The target is a response regulatory domain-containing protein from Methylobacterium.

Target sequence: MLDGRRVLIVEDEALVALELTEIVTGSNAHAVGPARTNREALALIDLEEIDVAILDLNLADGEATPTAECLIGKGVPVLICTGGVLPRAMRLMWPDLPILRKPLNPDRLVEALGALCAEPVGGGRM

Starting antibody Fv, with VH and VL each numbered sequentially: VH: QVQLQQSGPRLVRPSQTLSLTCAISGDSIRSVKYIWSWIRQSPSRGLEWLGRTSYLVEFKDDYAVSVKSRITVNPDTSRNQFTLQLNSVTPEDTALYYCARLPPSQVRNRDRIHYWGQGTLVTVSS VL: QSALTQPASVSGSPGQSITISCTGTSSDTLGRNHVSWYQQHPDKAPKVLLYEVNKRPSGVSSRFSGSKSGNTASLTISGLQAEDQADYHCSSYADKDVLVFGGGTKLTVL

Modelled complex:
């Protein structure tokens, strides 16, 4: 599902970032980051190949809107993992952002990331 | 090519539950990046977005404010379909109902085509 | 009522250009470039004509063009043809309802 994928983790809480890293690497994927700030995330986005991103809403340097905008502008799918509420700007720009609520379910996280990476294919193949 | 095929009753009595099904071919309901929706149309209210599937992940809002207390939209991944259930219907729920696959807010030019089912006219009357 | 206001009807003669407006009640409704336009012939589902204000999907004639200024989006149909007679709907994203539609505009080709 995630084998060989590069997953950016943007999360400022160290224990959550560790949990996410363990889930990602346990699925034979490559963890990029974790980044604790928008500044760190943007630098990694410039330097690394990223297939999908896990993004918390509140980072050490403010709301994650700049990071989301950069990722989405580059065509990188974004999964929001948060205990909070989307900022109004995000709600208006991207009303279909997928969200996983904390506390995290590892199996749902891996499946959601995989579904976001998949190319459009029909479930009812002919 | 993506095709959406609707099924369900055309007549429902007041206070009962309206149930419709949308079968998908050429794509998968597991694709959480699209907005898999029900939309209805009536002379008095025009087109109204009613709600969308919630599979694997949450979205900021799954259902339109006007029907939120009465509506459920569920995926059925085993049959590659999704359903609408609208409880406690009144004659004001008489409308032409469509299912649709709407493109994501996250831009990918190749998938900007909207796919709609054929429409089901549902009459709510005694 | 609709959060997006369209004229109830417009008319034009073959060969003319016509414009259909779509005005939001708040700049946040139309403040981003998320405006779409749909054409709907009788007994048919709506078909997208434009997305992101002015972008045409493959297969849509260049006679259909779009613009947005402030809180008003516009669909322009040039070189009007008989088959353009249809209902036209605008839509945009909204805060609480993912998608909101205008009330629709009936175009009559004289």
């Amino acid at each position: 599902m995630l084998d060989g994928r590069r997953v950016l983790i943007v999360e400022d809480e160290a224990l959550v970032a560790l949990e996410l890293t363990e889930i990602v690497t346990g699925s034979n994927a490559h963890a990029v980051g974790p980044a604790r700030t928008n500044r760190e995330a943007l630098a990694l986005i410039d330097l690394e190949e990223i297939d999908v991103a896990i993004l918390d809403l509140n980072l050490a340097d403010g709301e994650a809107t700049p990071t989301a905008e950069c990722l989405i502008g580059k065509g990188v799918p974004v999964l929001i993992c948060t205990g909070g509420v989307l900022p109004r700007a995000m709600r208006l720009m991207w009303p279909d952002l997928p969200i996983l609520r904390k506390p995290l379910n590892p199996d749902r996280l891996v499946e959601a990331l995989g579904a976001l990476c998949a190319e459009p294919v029909g479930g009812g193949r002919m | 090519q993506v095709q959406l095929q609707q099924s369900g009753p055309r007549l429902v009595r007041p206070s009962q539950t309206l149930s419709l099904t949308c079968a998908i071919s050429g794509d998968s309901i597991r694709s959480v990046k699209y907005i898999w929706s029900w939309i209805r149309q009536s002379p008095s209210r025009g087109l109204e977005w009613l709600g969308r599937t919630s599979y694997l992940v949450e979205f900021k809002d799954d259902y339109a404010v006007s029907v939120k207390s009465r509506i459920t939209v569920n995926p059925d991944t085993s049959r590659n379909q999704f359903t609408l259930q609208l409880n406690s219907v009144t004659p004001e729920d008489t409308a032409l109902y469509y299912c649709a696959r709407l493109p994501p807010s996250q831009v990918r030019n190749r998938d900007r085509i909207h796919y709609w089912g054929q429409g089901t006219l549902v009459t709510v009357s005694s | 009522q609709s959060a997006l206001t369209q004229p109830a009807s417009v008319s034009g003669s073959p060969g003319q250009s016509i414009t259909i407006s779509c005005t939001g009640t708040s700049s946040d409704t139309l403040g981003r470039n998320h405006v779409s336009w749909y054409q709907q012939h009788p007994d048919k589902a709506p078909k997208v004509l434009l997305y992101e204000v002015n972008k045409r999907p493959s297969g849509v004639s260049s006679r259909f063009s779009g613009s947005k200024s402030g809180n008003t989006a516009s669909l322009t149909i040039s070189g009007l043809q008989a088959e353009d007679q249809a209902d036209y709907h605008c839509s945009s994203y909204a805060d609480k309802d993912v998608l909101v539609f205008g009330g629709g505009t009936k175009l009559t080709v004289l």

All structures and binding outcomes here are computational predictions, and none has been measured.

## Round 1: VH Q106W/VL L30V

VH Q106W/VL L30V is a predicted winner for binding and becomes the running best. In CDR-H3, VH Gln106 rests against target Ile72 alone. Tryptophan also reaches target Pro77, Asp96, Leu97, Pro98 and Leu116, and hydrogen-bonds to the Asp96 backbone. Its broad ring plausibly suits this largely nonpolar patch. VL position 30 makes no lasting contact with either side chain, although its contribution cannot be separated.

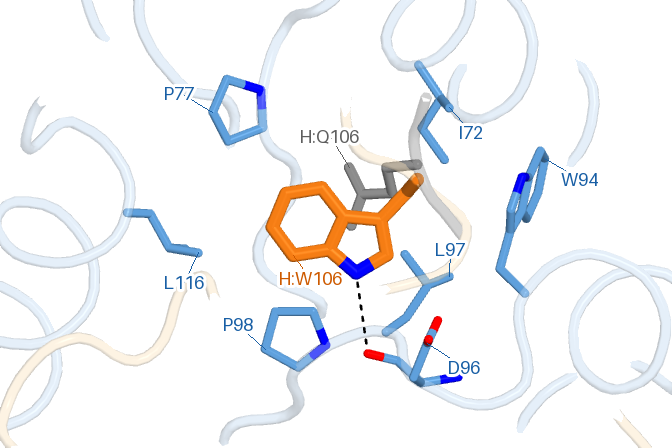
VH Q106W near target Ile72, Asp96, Pro98 and Leu116, with the old side chain gray, the new one orange and target residues blue. In every panel, a dashed line is a polar contact in that particular model; a bond that most other predictions lack is treated as absent in the text.

## Round 2: VH R108K/VL Y93M

The likely effect of VH R108K/VL Y93M is that binding gets neither stronger nor weaker, so the running best stands. VH Arg108 lies against target Lys74 and Gly75, while lysine keeps Gly75 and hydrogen-bonds to the Gly73 backbone. In CDR-L3, methionine preserves the tyrosine's contact with target Pro95 and adds Asp96. These may be roughly even exchanges.

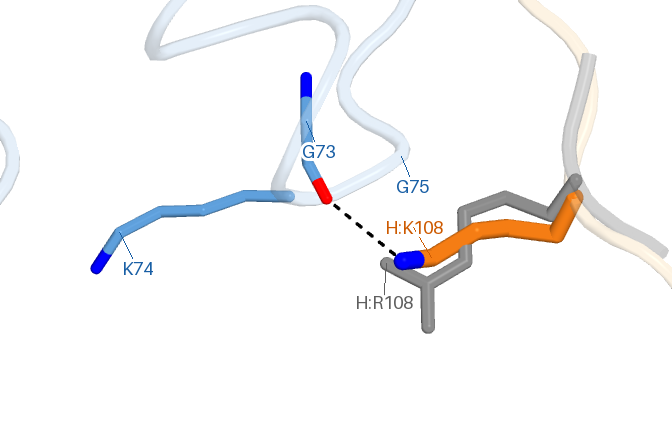
VH R108K beside target Gly73, Lys74 and Gly75.

## Round 3: VH V57E/Y115A

VH V57E/Y115A is predicted to leave the antibody binding less tightly and is discarded. VH Val57 in CDR-H2 sits against target Pro98 and Leu100, a nonpolar surface that probably suits a charge poorly. Glutamate only grazes target Arg108, the antibody shifts, and VH Glu58 loses its backbone hydrogen bond to target Ile99. VH position 115 has no persistent contact before or after.

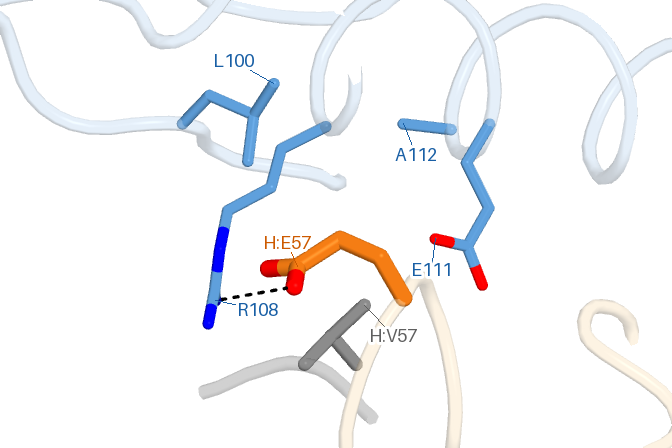
VH V57E near target Leu100, Arg108 and Glu111, with the old binder superimposed on the new pose.

## Round 4: VH R30Y/VL Y93R

In the presence of VH R30Y/VL Y93R, modelled binding appears greatly diminished, and neither mutation is kept. VH Arg30 in CDR-H1 forms a salt bridge with target Glu111, which tyrosine cannot replace. VL Arg93 still touches target Pro95 but puts a charge where an aromatic ring was. Either change could be responsible.

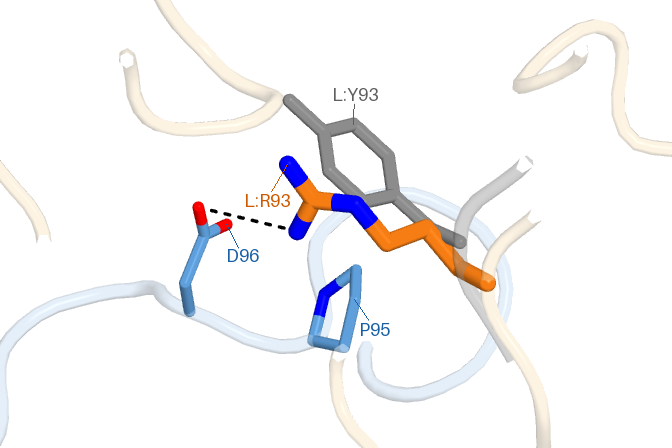
VL Y93R beside target Pro95 and Asp96.

## Round 5: VH R30H/S105A

With VH R30H/S105A, binding is expected to fall far below the running best, so the pair is dropped. The variant cannot be placed reliably on the target, leaving only the old contacts to interpret. VH Ser105 touches target Trp94 and hydrogen-bonds to Asp96 through both backbone and side chain. Alanine lacks the hydroxyl, and histidine is unlikely to sustain the salt bridge from VH Arg30 to target Glu111.

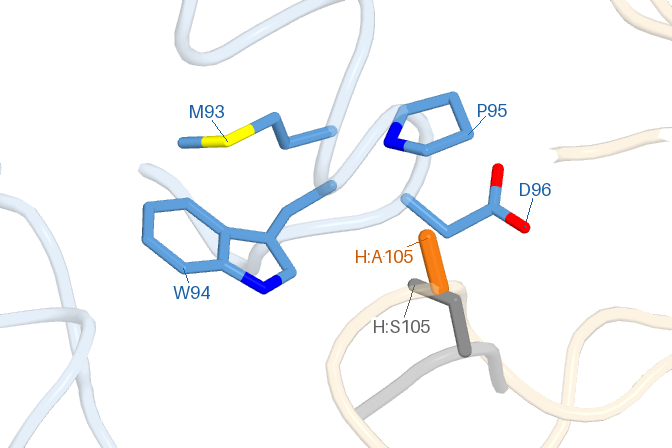
VH S105A with target Met93, Trp94, Pro95 and Asp96.

## Round 6: VH L56W/E58I

VH L56W/E58I is a predicted loser by a wide margin and is set aside. Tryptophan retains the contact of VH Leu56 with target Glu111 but loses its backbone hydrogen bond to target Arg108. VH Glu58 has a salt bridge to target Arg101 and a backbone hydrogen bond to target Ile99, whereas isoleucine merely brushes Ile99. Losing these polar links may loosen CDR-H2.

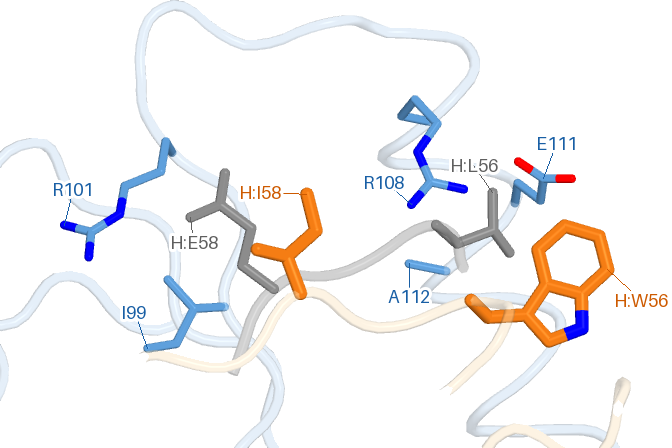
VH L56W/E58I among target Ile99, Arg101, Arg108 and Glu111.

## Round 7: VH R101I

The predicted effect of VH R101I is stronger binding, and it joins the running best. VH Arg101, at the base of CDR-H3, scarcely reaches target Val121, and isoleucine has no stable contact. The antibody shifts, however: VH Leu56 trades target Arg108 and Glu111 for the nonpolar Pro98 and Leu116, while VH Val57 meets Glu111. The benefit therefore seems indirect, perhaps arising from how the loops are seated.

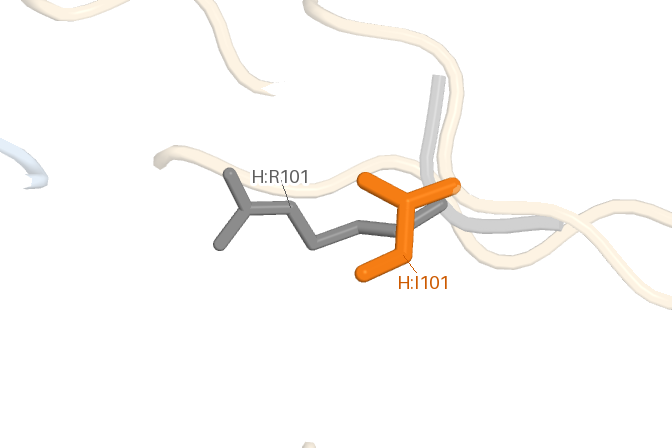
VH R101I, with the old binder superimposed on the new pose and no target residue near enough to draw.

## Round 8: VH D111Y/H114Y

VH D111Y/H114Y is expected to leave the antibody binding more tightly, and both mutations are carried forward. VH Asp111 in CDR-H3 touches only target Pro120, while tyrosine extends along Pro120, Val121 and Gly122. VH Arg108 also gains contact with target Gly122. A ring plausibly covers this uncharged stretch better than a carboxylate does. VH position 114 has no consistent contact either way, but may contribute indirectly.

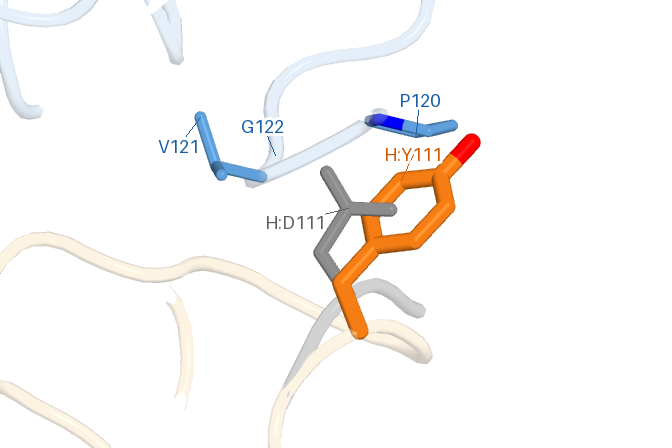
VH D111Y beside target Pro120, Val121 and Gly122.

## Round 9: VH P104A/I113H

With VH P104A/I113H present, computed binding appears much weaker, and the running best is unchanged. In CDR-H3, position 104 only skims target Asp96 as either residue, and position 113 makes no lasting contact. Yet the antibody moves, and VH Leu56 leaves target Pro98 and Leu116. An altered loop shape is one possible cause.

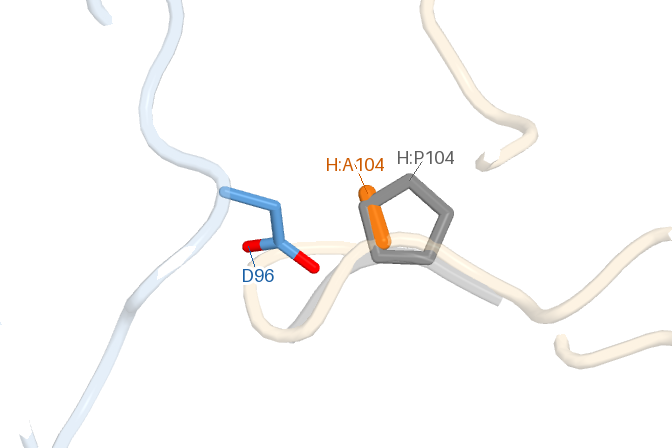
VH P104A beside target Asp96.

## Round 10: VH I113H

With VH I113H alone, binding is expected to decrease sharply, and the mutation is rejected. Neither side chain engages the target steadily, but VH Arg108 loses its links to target Val121 and Gly122, and VH Tyr111 loses target Pro120. Isoleucine may support CDR-H3 from within. This mutation could also suffice to explain round 9, leaving the effect of VH P104A unknown.

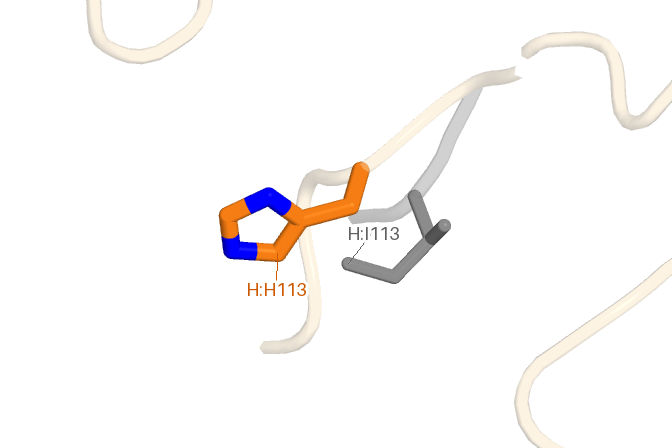
VH I113H, with the old binder overlaid on the new pose and no target residue close enough to show.

## Round 11: VH S31N/VL D95K

VH S31N/VL D95K is a heavy loser in predicted binding and is not retained. VL Asp95 in CDR-L3 forms salt bridges with target Arg88 and Arg91. Lysine loses both and is probably repelled. VH Ser31 hydrogen-bonds to target Glu119, whereas asparagine only grazes Ala115. The antibody adopts a different pose, to which both losses may contribute.

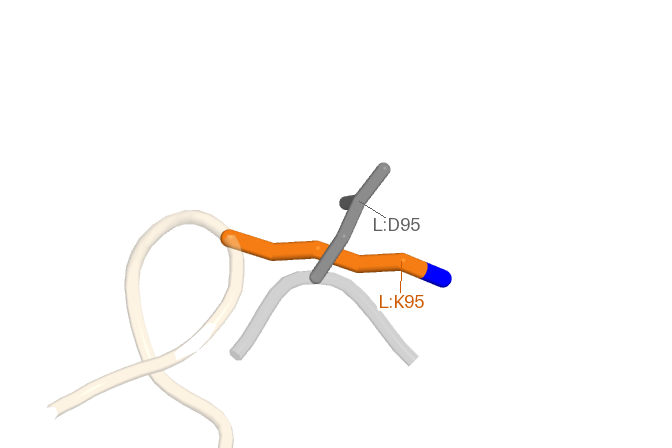
VL D95K, with the old binder overlaid on the new pose and no target residue within drawing range.

## Round 12: VH S54Y/I113H

The expected effect of VH S54Y/I113H is far weaker binding, so the running best stays. VH Ser54 in CDR-H2 has no regular contact, tyrosine hardly reaches target Asp96, and VL Val98 loses target Pro95. Because VH I113H is damaging alone, the result says little about the tyrosine except that it offers no rescue.

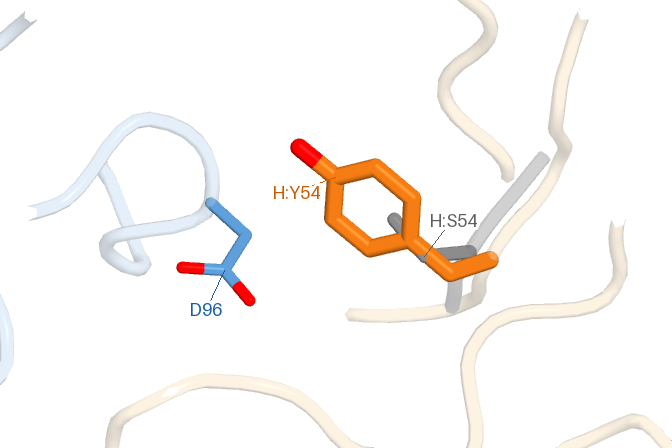
VH S54Y near target Asp96.

## Round 13: VH S105R/W106M

VH S105R/W106M is predicted to leave the antibody binding much less tightly and is discarded. No dependable model of the complex emerges, so the new contacts are unknown. Arginine may be too large for the serine's place beside target Trp94 and Asp96. Methionine lacks the ring with which VH Trp106 spans target Ile72, Pro98, Leu116 and Val121.

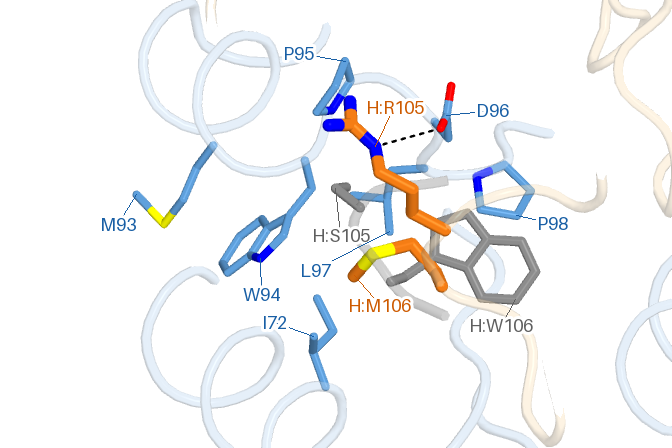
VH S105R/W106M with target Ile72, Trp94, Asp96 and Pro98.

## Round 14: VH V32N/S105I

In the presence of VH V32N/S105I, predicted binding appears strongly diminished, and the pair is dropped. VH Asn32 keeps the valine's contact with target Ala115 and adds a hydrogen bond to its backbone, but VH Ser31 and Lys33 lose target Glu119. VH Ile105 still meets target Trp94 and keeps the backbone hydrogen bond to Asp96, while the side-chain bond disappears. The missing hydroxyl fits rounds 5 and 13 too, though no variant isolates it.

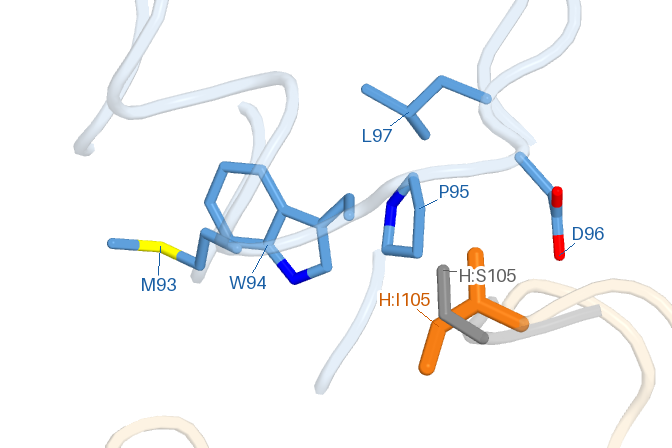
VH S105I among target Trp94, Pro95, Asp96 and Leu97.

## Round 15: VH W106Q/VL R32M

With VH W106Q/VL R32M, binding is expected to drop steeply relative to the running best, and neither mutation is kept. The tryptophan's broad contact shrinks to a faint touch on target Ile72, and the antibody shifts. In CDR-L1, methionine loses the light contacts of VL Arg32 with target Ala89, Leu92 and Met93. Together with round 1, this points to the importance of VH Trp106, although each round includes a second mutation.

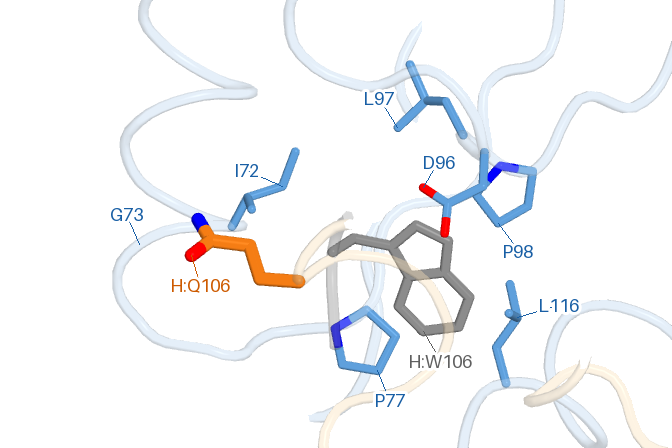
VH W106Q near target Ile72, Asp96, Pro98 and Leu116.

## The final design

The overall best comes from round 8. It carries VH R101I/Q106W/D111Y/H114Y and VL L30V, and is predicted to bind far better than the starting antibody, with a confidently modelled interface.

Final sequence: VH: QVQLQQSGPRLVRPSQTLSLTCAISGDSIRSVKYIWSWIRQSPSRGLEWLGRTSYLVEFKDDYAVSVKSRITVNPDTSRNQFTLQLNSVTPEDTALYYCAILPPSWVRNRYRIYYWGQGTLVTVSS VL: QSALTQPASVSGSPGQSITISCTGTSSDTVGRNHVSWYQQHPDKAPKVLLYEVNKRPSGVSSRFSGSKSGNTASLTISGLQAEDQADYHCSSYADKDVLVFGGGTKLTVL

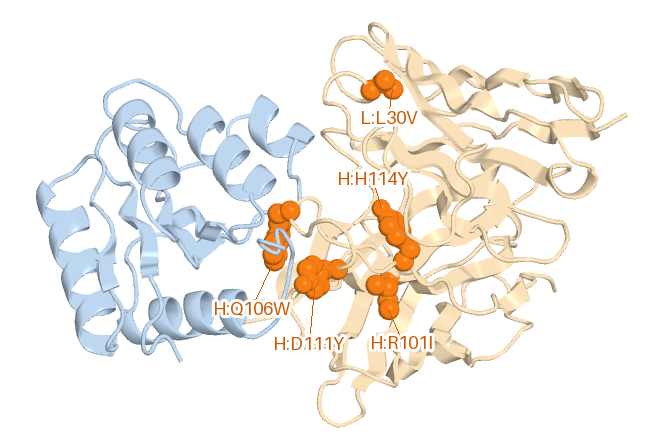
The final complex, with the target pale blue, the binder pale orange and side chains that differ from the start as orange spheres.

The predictions favor an interface centered on CDR-H3: a large aromatic at VH 106 over target Ile72, Pro98 and Leu116, a small hydrogen-bonding residue at VH 105 beside target Asp96, and an aromatic at VH 111 along target Pro120 to Gly122. Isoleucine is favored at VH 101 and 113, apparently for indirect support.

Around this center, the models favor aliphatic side chains at VH 56 and 57, serine at VH 31 facing target Glu119, and acidic residues at VH 58 and VL 95 facing target arginines. The clearest mutation to avoid is VH I113H. Paired mutations also argue against a positive charge at VL 95, a negative charge at VH 57, and removal of the VH Ser105 hydroxyl or the VH Trp106 ring.